User: The target is a UBC core domain-containing protein from the leotiomyceta fungi, possibly just one domain of it. The site combines helices with neighbouring loops, and the binder is a nanobody.

Target sequence: MPPMPLHVTSFKPGSLDYTSLPQLPLPPWCTPQAQRALGREMDRMQKVQGDTPLSELGWYIDFTRMDNMCQWIVELHSFDRTLPLAADMERLGVQSIVCELRFGADYPMSPPLVRVIRPRFVPFLQGGGGNVTSGGAMCLELLTSTGWLPAYQIDAVLLQVRLAISATDRPARLDARNVHKDYGVAEAFDAYKRAAVTHGWKVPEDMQKRMTF

Starting nanobody: QVQLVESGGGLVQAGGSLRLSCAVSGRTFRESAIGWFRQAPGKEREFVATISRTGGIILYADSVKGRFTISRDTAKNMVFLQMNSLKIEDTALYYCAVLRRVSFTGPPSTDSVAYWGQGTQVTVSS

Structure prediction before any mutation:
């Protein structure tokens, strides 16, 4: 395993306690067609992860723990140490931004819901940034019906999420008072919908079912 | 220390059924995807079936789809392979395996295995 570069935050793979995360059964909305498409992405990304230094990827999935093709747990990590986010992560002992992706019945024709589970970020109205909504959902045009393309590869989506979180014009900051508190999926969905309305983006029709497990 | 112990092999007539069992050490069972592989005389070891940690993702080799069923029992720390409609070409030494890498669409290679069991012989007669 190559040494971690000193210019990015530290990350140790395999330290996440999966028992502390939502464990969802395979939901009825996740069709066999969606599952096959997702399986192809998982196989491809597992190879990419095996062939690439983690600090260059900036995302990590423990594929051996995957039990639900339509619910992915992803750790975003190895952030540039010049970012205010990176200083917050080191100060608060946070090695990764733990994200959940929930895929719907229409995948690959529909985008995933992408949300942060932990840590909590400072909300936009309190001076935060990083394109993380007050409920933890990532609201990016590519994650809506307006901007989604079926050909998008999921690791490319994760890199776009990383870039959004790493934005320098409105830097992301971690909410130190609430860093240990998880975002819930209901607050994420509500924030996602509000952000989509604000931007005039269309919410995928299969999004509502992803809240009910 | 990881331990996998297969049982349930034997002689069976073509068209018959057999159930293989694999006892897996407790922590390894709860943390791992488990597979069955088989090796016929003179052939390479080949994938039969895999099951994810809680059973949410299951794959079968095309040659056994519809005839074999993999399952797991958390209370007993056991993985099972129910083999129905057995054919002479199913004759092989069957191995339980803990996977270091999983495949979500196609057959995993033997390079994907972290730990092998000792194997249990299945012989199908005409």
């Amino acid at each position: 395993m190559p040494p971690m570069p000193l210019h990015v935050t530290s990350f140790k793979p395999g330290s996440l306690d999966y028992t502390s995360l939502p464990q969802l059964p395979l939901p009825p909305w996740c069709t066999p067609q969606a599952q096959r498409a997702l399986g192809r992405e998982m196989d491809r990304m597992q190879k990419v992860q095996g062939d690439t230094p983690l600090s260059e990827l900036g995302w990590y999935i423990d594929f051996t723990r995957m039990d639900n093709m339509c619910q992915w747990i992803v750790e975003l990590h190895s952030f540039d140490r010049t970012l205010p986010l990176a200083a917050d992560m080191e100060r608060l002992g946070v090695q990764s931004i733990v994200c959940e992706l929930r895929f719907g019945a229409d995948y690959p024709m529909s985008p995933p819901l992408v949300r942060v589970i932990r840590p909590r970020f400072v909300p936009f109205l309190q001076g935060g940034g990083g394109n993380v909504t007050s409920g933890g959902a990532m609201c990016l045009e590519l994650l809506t019906s307006t901007g989604w393309l079926p050909a998008y590869q999921i690791d490319a989506v994760l890199l776009q999420v990383r870039l959004a979180i790493s934005a320098t014009d409105r830097p992301a900051r971690l909410d130190a008072r609430n860093v240990h508190k998880d975002y819930g999926v209901a607050e994420a969905f509500d924030a996602y919908k509000r952000a989509a309305v604000t931007h005039g983006w269309k919410v995928p029709e299969d999004m509502q079912k992803r809240m009910t497990f | 220390q990881v331990q996998l112990v297969e049982s349930g092999g034997g002689l069976v007539q073509a068209g018959g059924s057999l159930r293989l069992s694999c006892a897996v050490s407790g922590r390894t069972f709860r943390e791992s995807a488990i597979g069955w592989f088989r090796q016929a005389p003179g052939k390479e070891r080949e994938f039969v079936a895999t099951i994810s940690r809680t059973g949410g993702i299951i794959l079968y080799a095309d040659s056994v789809k519809g005839r074999f069923t993999i399952s797991r029992d958390t209370a007993k720390n056991m993985v099972f392979l129910q083999m129905n409609s057995l054919k002479i070409e199913d004759t092989a030494l069957y191995y339980c395996a803990v996977l270091r890498r999983v495949s979500f669409t196609g057959p995993p290679s033997t390079d994907s295995v972290a730990y092998w069991g000792q194997g249990t012989q299945v012989t199908v007669s005409s």

Where do they meet?

Reply: Mainly along the target's helical stretch from R36 to Q46 and the segment from F63 to M69. Numbering is sequential along each chain, not by an antibody scheme. All structures and binding effects here are computed estimates that experiments would have to confirm.

User: The first round is T105->Y + D111->E, in CDR3. T105 lies against target G39 and R40 and hydrogen-bonds to D43, while D111 has no stable contact. Does this make a better binder?

Reply: Yes, it is predicted to, and both changes carry forward. Y105 gives up the side-chain bond to target D43, keeps the backbone one and reaches R36. Binder G106 adds a backbone bond to D43. Wider coverage of the helix may help, though the two changes are not separated.

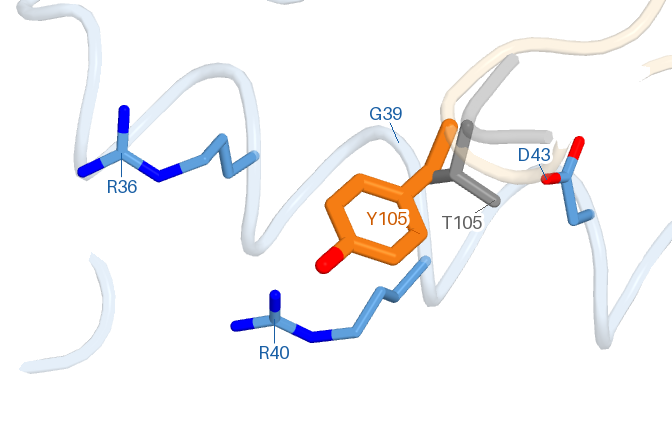
T105->Y, old side chain gray and new orange, with target R36, G39, R40 and D43 in blue. Only one of the repeated predictions is pictured each time, with dashes for its possible hydrogen bonds; the text counts only contacts that most of the models share.

User: Next is T54->S + R100->G. T54 in CDR2 hydrogen-bonds to target D67, and R100 in CDR3 grazes target T64. Does this outperform the best design so far?

Reply: No, it is predicted to underperform. S54 keeps the D67 bonds, and G100 has no lasting contact. The contacts hardly explain the drop, though glycine might loosen CDR3.

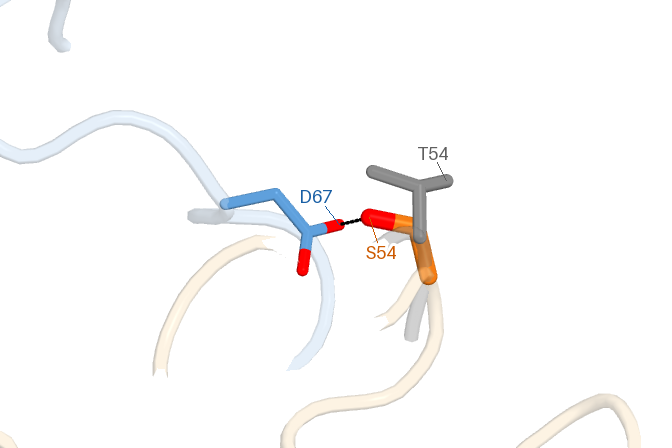
T54->S beside target D67.

User: I57 in CDR2 rests on target D67 and M69, and binder R100 still grazes T64. Is I57->F + R100->V harmful or helpful?

Reply: Very harmful, the predictions suggest. No reliable bound structure emerges, so there are no new contacts to read. The ring may crowd the target loop, or valine may disturb CDR3.

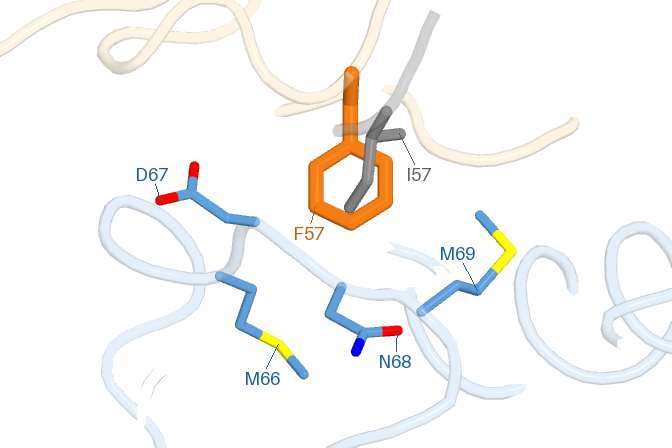
I57->F with target M66, D67, N68 and M69.

User: A33 in CDR1 has no stable contact, and R101 in CDR3 only brushes target Q46. Is A33->F + R101->K worth pursuing?

Reply: Yes, it is expected to bind better, and both changes stay. F33 reaches target T64, while K101 still just brushes Q46. In CDR2, S52 settles against target D67, and I57 against M66 and N68. The ring plausibly fills space that alanine leaves empty, though lysine may contribute.

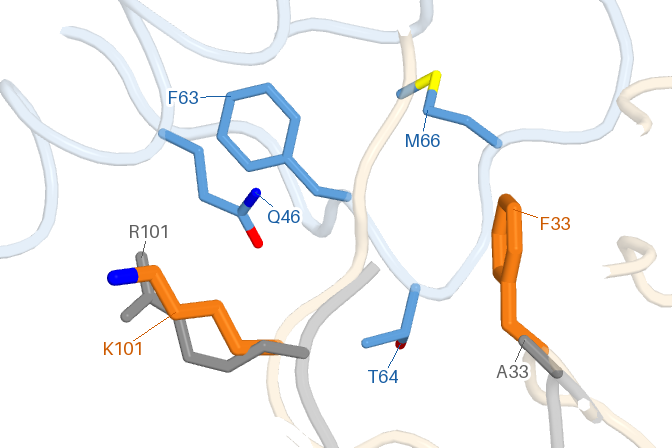
A33->F + R101->K with target Q46, F63, T64 and M66.

User: S32 in CDR1 skims target T64, and binder T54 bonds to D67 through both backbone and side chain. Does S32->T + T54->H improve the binder?

Reply: Yes, in the predictions, and this becomes the best design so far. T32 sits against target T64, perhaps through its extra methyl. H54 loses the side-chain bond to D67 but keeps the packing and backbone bond, and binder G55 adds another. A hydroxyl at 54 therefore seems dispensable.

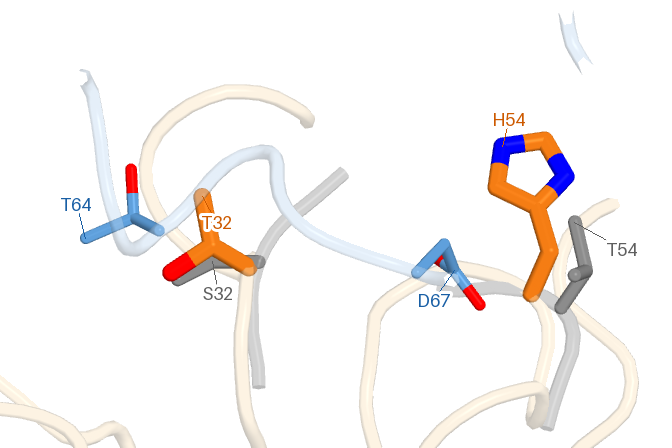
S32->T + T54->H with target T64 and D67.

User: F104 in CDR3 nestles among target G39, M42, F63, M66 and M69, its backbone bonded to D43. Binder R100 grazes T64. Does R100->M + F104->E outperform the best design so far?

Reply: No, it is computed to fall far behind, with no trustworthy bound arrangement. Burying a carboxylate in that hydrophobic pocket would probably be costly.

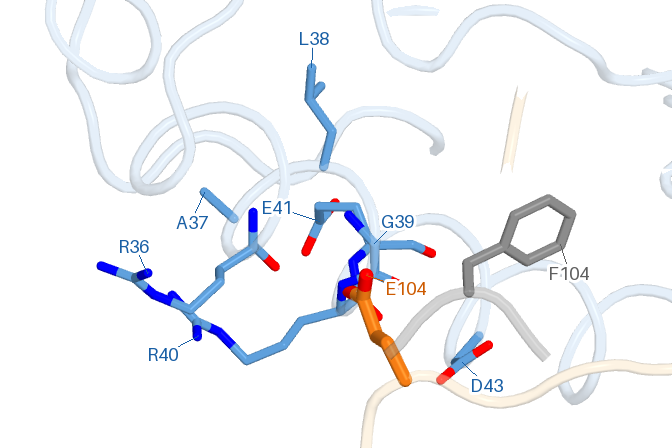
F104->E laid onto the earlier design's pose, near target G39, R40 and D43.

User: Binder F33 leans on target T64, and F104 occupies that pocket. Is F33->L + F104->L harmful or helpful?

Reply: Strongly harmful, by prediction, and the binder's placement becomes uncertain. Leucine is hydrophobic too, so ring size or shape may matter at one or both positions.

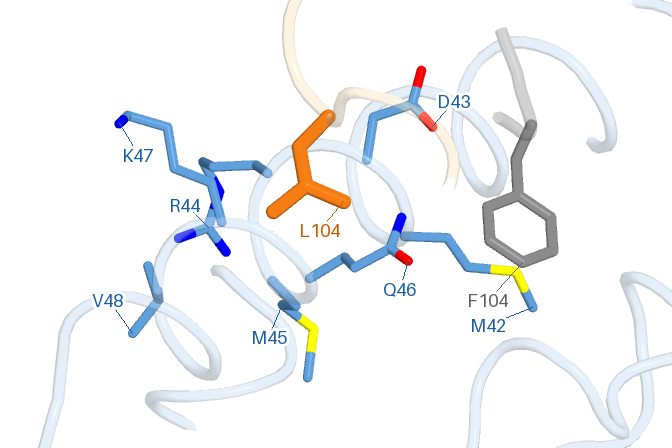
F104->L laid onto the earlier design's pose, near target M42, D43 and Q46.

User: R53 in CDR2 makes a backbone bond to target D67 but lies near the like-charged R65. Binder F104 fills the pocket. Is R53->K + F104->T worth pursuing?

Reply: No, predicted binding is far worse, without a dependable complex. Lysine retains the positive charge, while threonine is probably too small and polar for the pocket.

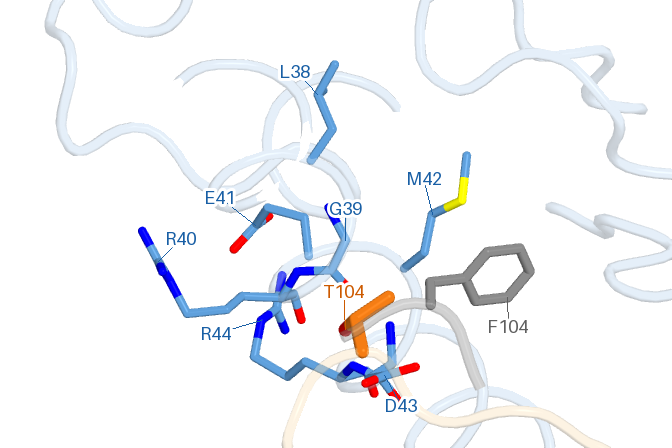
F104->T laid onto the earlier design's pose, near target G39, M42 and D43.

User: The backbone of binder G55 bonds to target D67. Binder Y105 covers R36, G39 and R40 and bonds to D43. Does G55->Y + Y105->V make a better binder?

Reply: No, a much worse one is predicted. Y55 only skims target D67, and V105 loses R36 and D43. Binder R53 and G106 also lose their backbone bonds to the target. The CDR2 turn may need glycine's flexibility, and valine covers less of the helix.

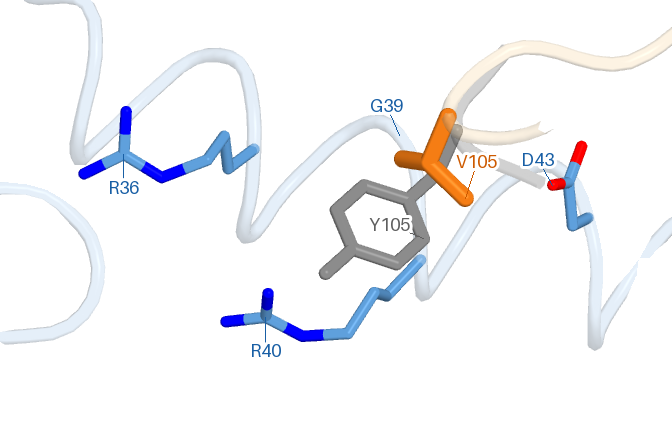
Y105->V with target R36, G39, R40 and D43.

User: I34 in CDR1 has no regular contact, unlike the pocket residue F104. Does I34->L + F104->V beat the best design so far?

Reply: No, it is predicted to do far worse, and no clear binding mode appears. Valine likely cannot span the pocket, although I34->L could also affect the nanobody's own packing.

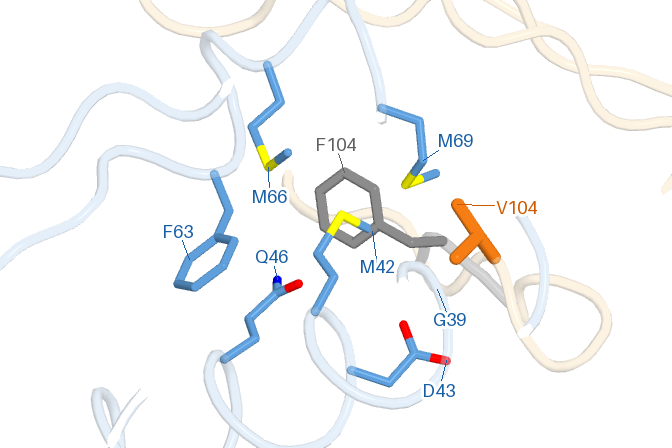
F104->V with target M42, F63, M66 and M69.

User: Binder T32 and F33 both rest on target T64. Is T32->Y + F33->T harmful or helpful?

Reply: Harmful, as modelled. Neither new residue holds a contact, and binder V102 also leaves T64. Tyrosine may be too bulky at 32, and threonine too small or polar at 33.

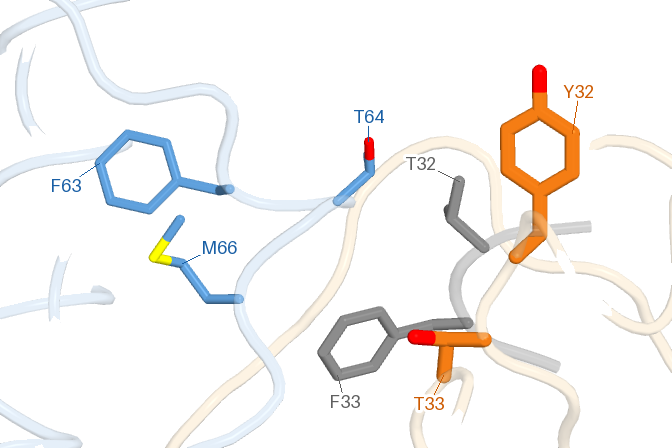
T32->Y + F33->T with target F63, T64 and M66.

User: Is T32->E + F104->G worth pursuing, given that T32 touches target T64 and F104 sits in the pocket?

Reply: No, it is expected to bind far worse, with no credible placement. Glycine would leave the pocket empty, which could mask any effect of glutamate.

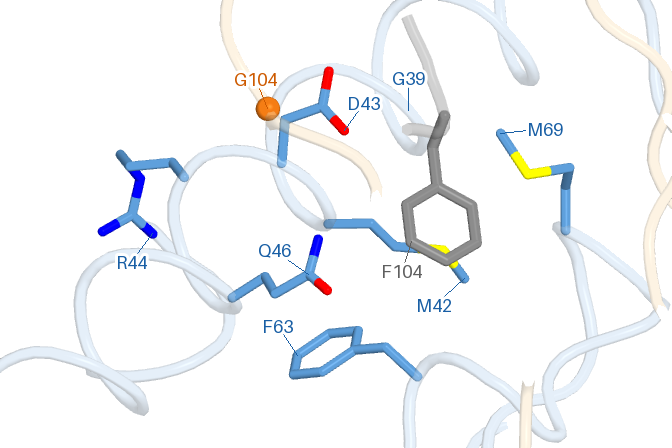
F104->G laid onto the earlier design's pose, near target M42, F63 and M69.

User: Binder R53 bonds to target D67 near R65, and binder Y105 lies along R36, G39 and R40. Does R53->Y + Y105->K improve binding?

Reply: No, predicted binding drops sharply, and the complex is too uncertain to interpret. Lysine may be repelled by target R36 and R40, but tyrosine at 53 could share the blame.

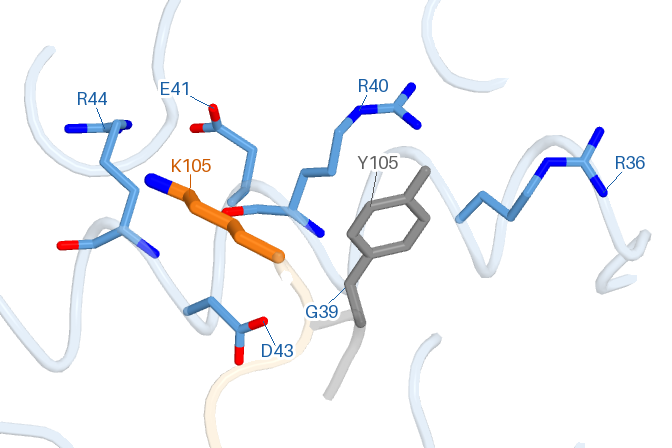
Y105->K laid onto the earlier design's pose, near target R36, R40 and D43.

User: V102 in CDR3 contacts target F63 and T64, with a backbone bond to Q46. Binder T32 also meets T64. Does T32->L + V102->R outperform the best design so far?

Reply: No, it trails by a wide predicted margin. L32 loses its contact. R102 keeps the Q46 bond and trades its packing for hydrogen bonds to the backbone of target F63 and M66. New polar bonds apparently cannot replace the close fit of compact side chains here.

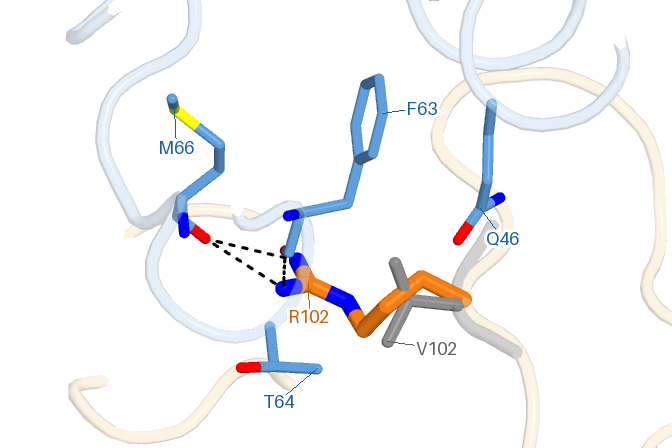
V102->R with target Q46, F63, T64 and M66.

User: With binder T32 on target T64 and Y105 along the helix, is T32->S + Y105->S harmful or helpful?

Reply: Harmful, according to the predictions. S32 scarcely reaches T64. S105 gains a side-chain bond to target D43 but misses R36, and binder G106 loses its D43 bond. The lost contacts probably outweigh the new one.

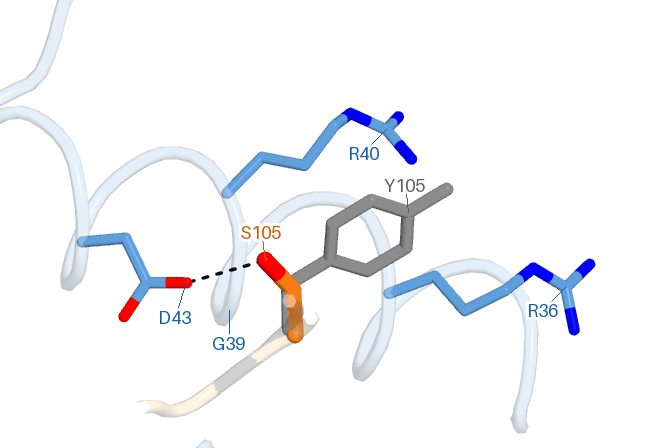
Y105->S with target R36, G39, R40 and D43.

User: Binder S52 touches and hydrogen-bonds to target D67, and F104 lies among the pocket's methionines. Is S52->T + F104->Y worth pursuing?

Reply: No, computed binding is far worse, with no convincing complex. Both additions are small, but a hydroxyl may be unwelcome in the nonpolar pocket, or a methyl may crowd D67.

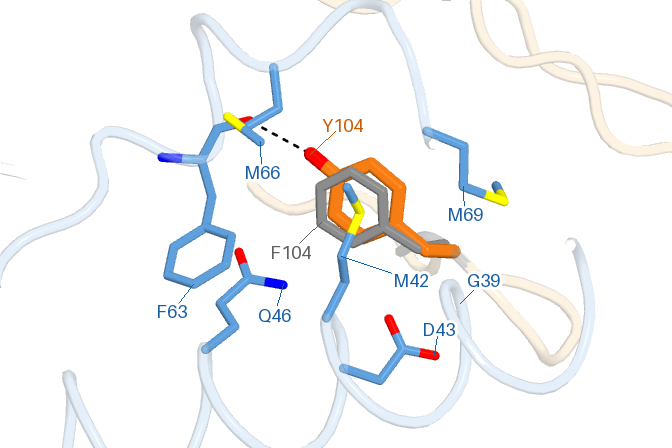
F104->Y with target M42, F63, M66 and M69.

User: Binder F33 meets target T64, and binder Y105 spans R36, G39 and R40. Does F33->V + Y105->W make a better binder?

Reply: No, a worse one, as modelled. Both new residues keep those contacts, but binder T32 slips off target T64, and V102 off F63. The ring at 33 may support its neighbours' packing, or tryptophan may shift CDR3.

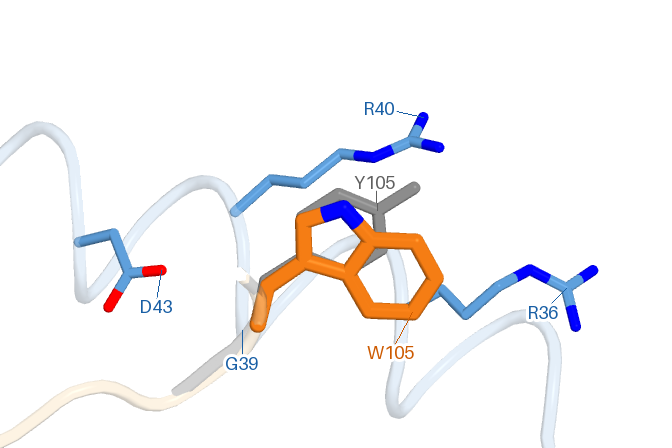
Y105->W with target R36, G39, R40 and D43.

User: Which design comes out best overall?

Reply: The one carrying S32->T + A33->F + T54->H + R101->K + T105->Y + D111->E. It is predicted to bind far better than the start, with a confidently modelled interface.

Final sequence: QVQLVESGGGLVQAGGSLRLSCAVSGRTFRETFIGWFRQAPGKEREFVATISRHGGIILYADSVKGRFTISRDTAKNMVFLQMNSLKIEDTALYYCAVLRKVSFYGPPSTESVAYWGQGTQVTVSS

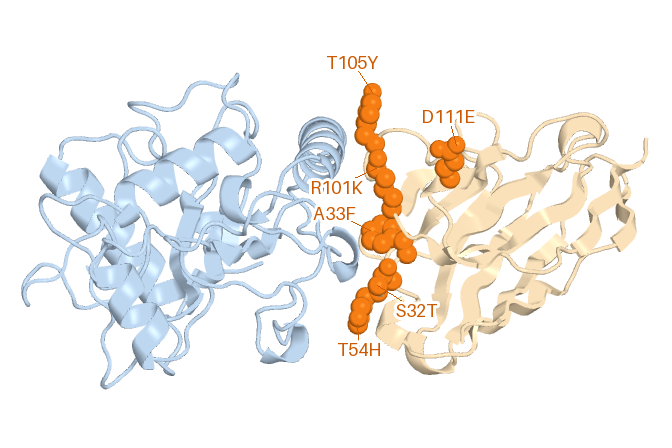
The whole final complex, target pale blue and binder pale orange, with side chains that differ from the start as orange spheres.

User: What does this target want from a binder?

Reply: In CDR3, the predictions favor phenylalanine at 104, in the pocket lined by target M42, F63, M66 and M69. Every variant replacing it fares far worse, even with leucine or tyrosine. They also favor tyrosine at 105 along target R36 to R40, compact valine at 102, and backbone bonds from 104 to 106 onto target D43.

In CDR1, they favor threonine at 32 and phenylalanine at 33 against target T64. CDR2 holds target D67 through the S52 hydroxyl and the backbone of R53, H54, G55 and G56, while I57 lies across the same target loop.

The predictions argue against charge at 102 or 104, lysine or small residues at 105, smaller side chains at 33, and extra bulk at 32, 55 or 57. Since every round pairs two changes, each single-position preference remains an inference.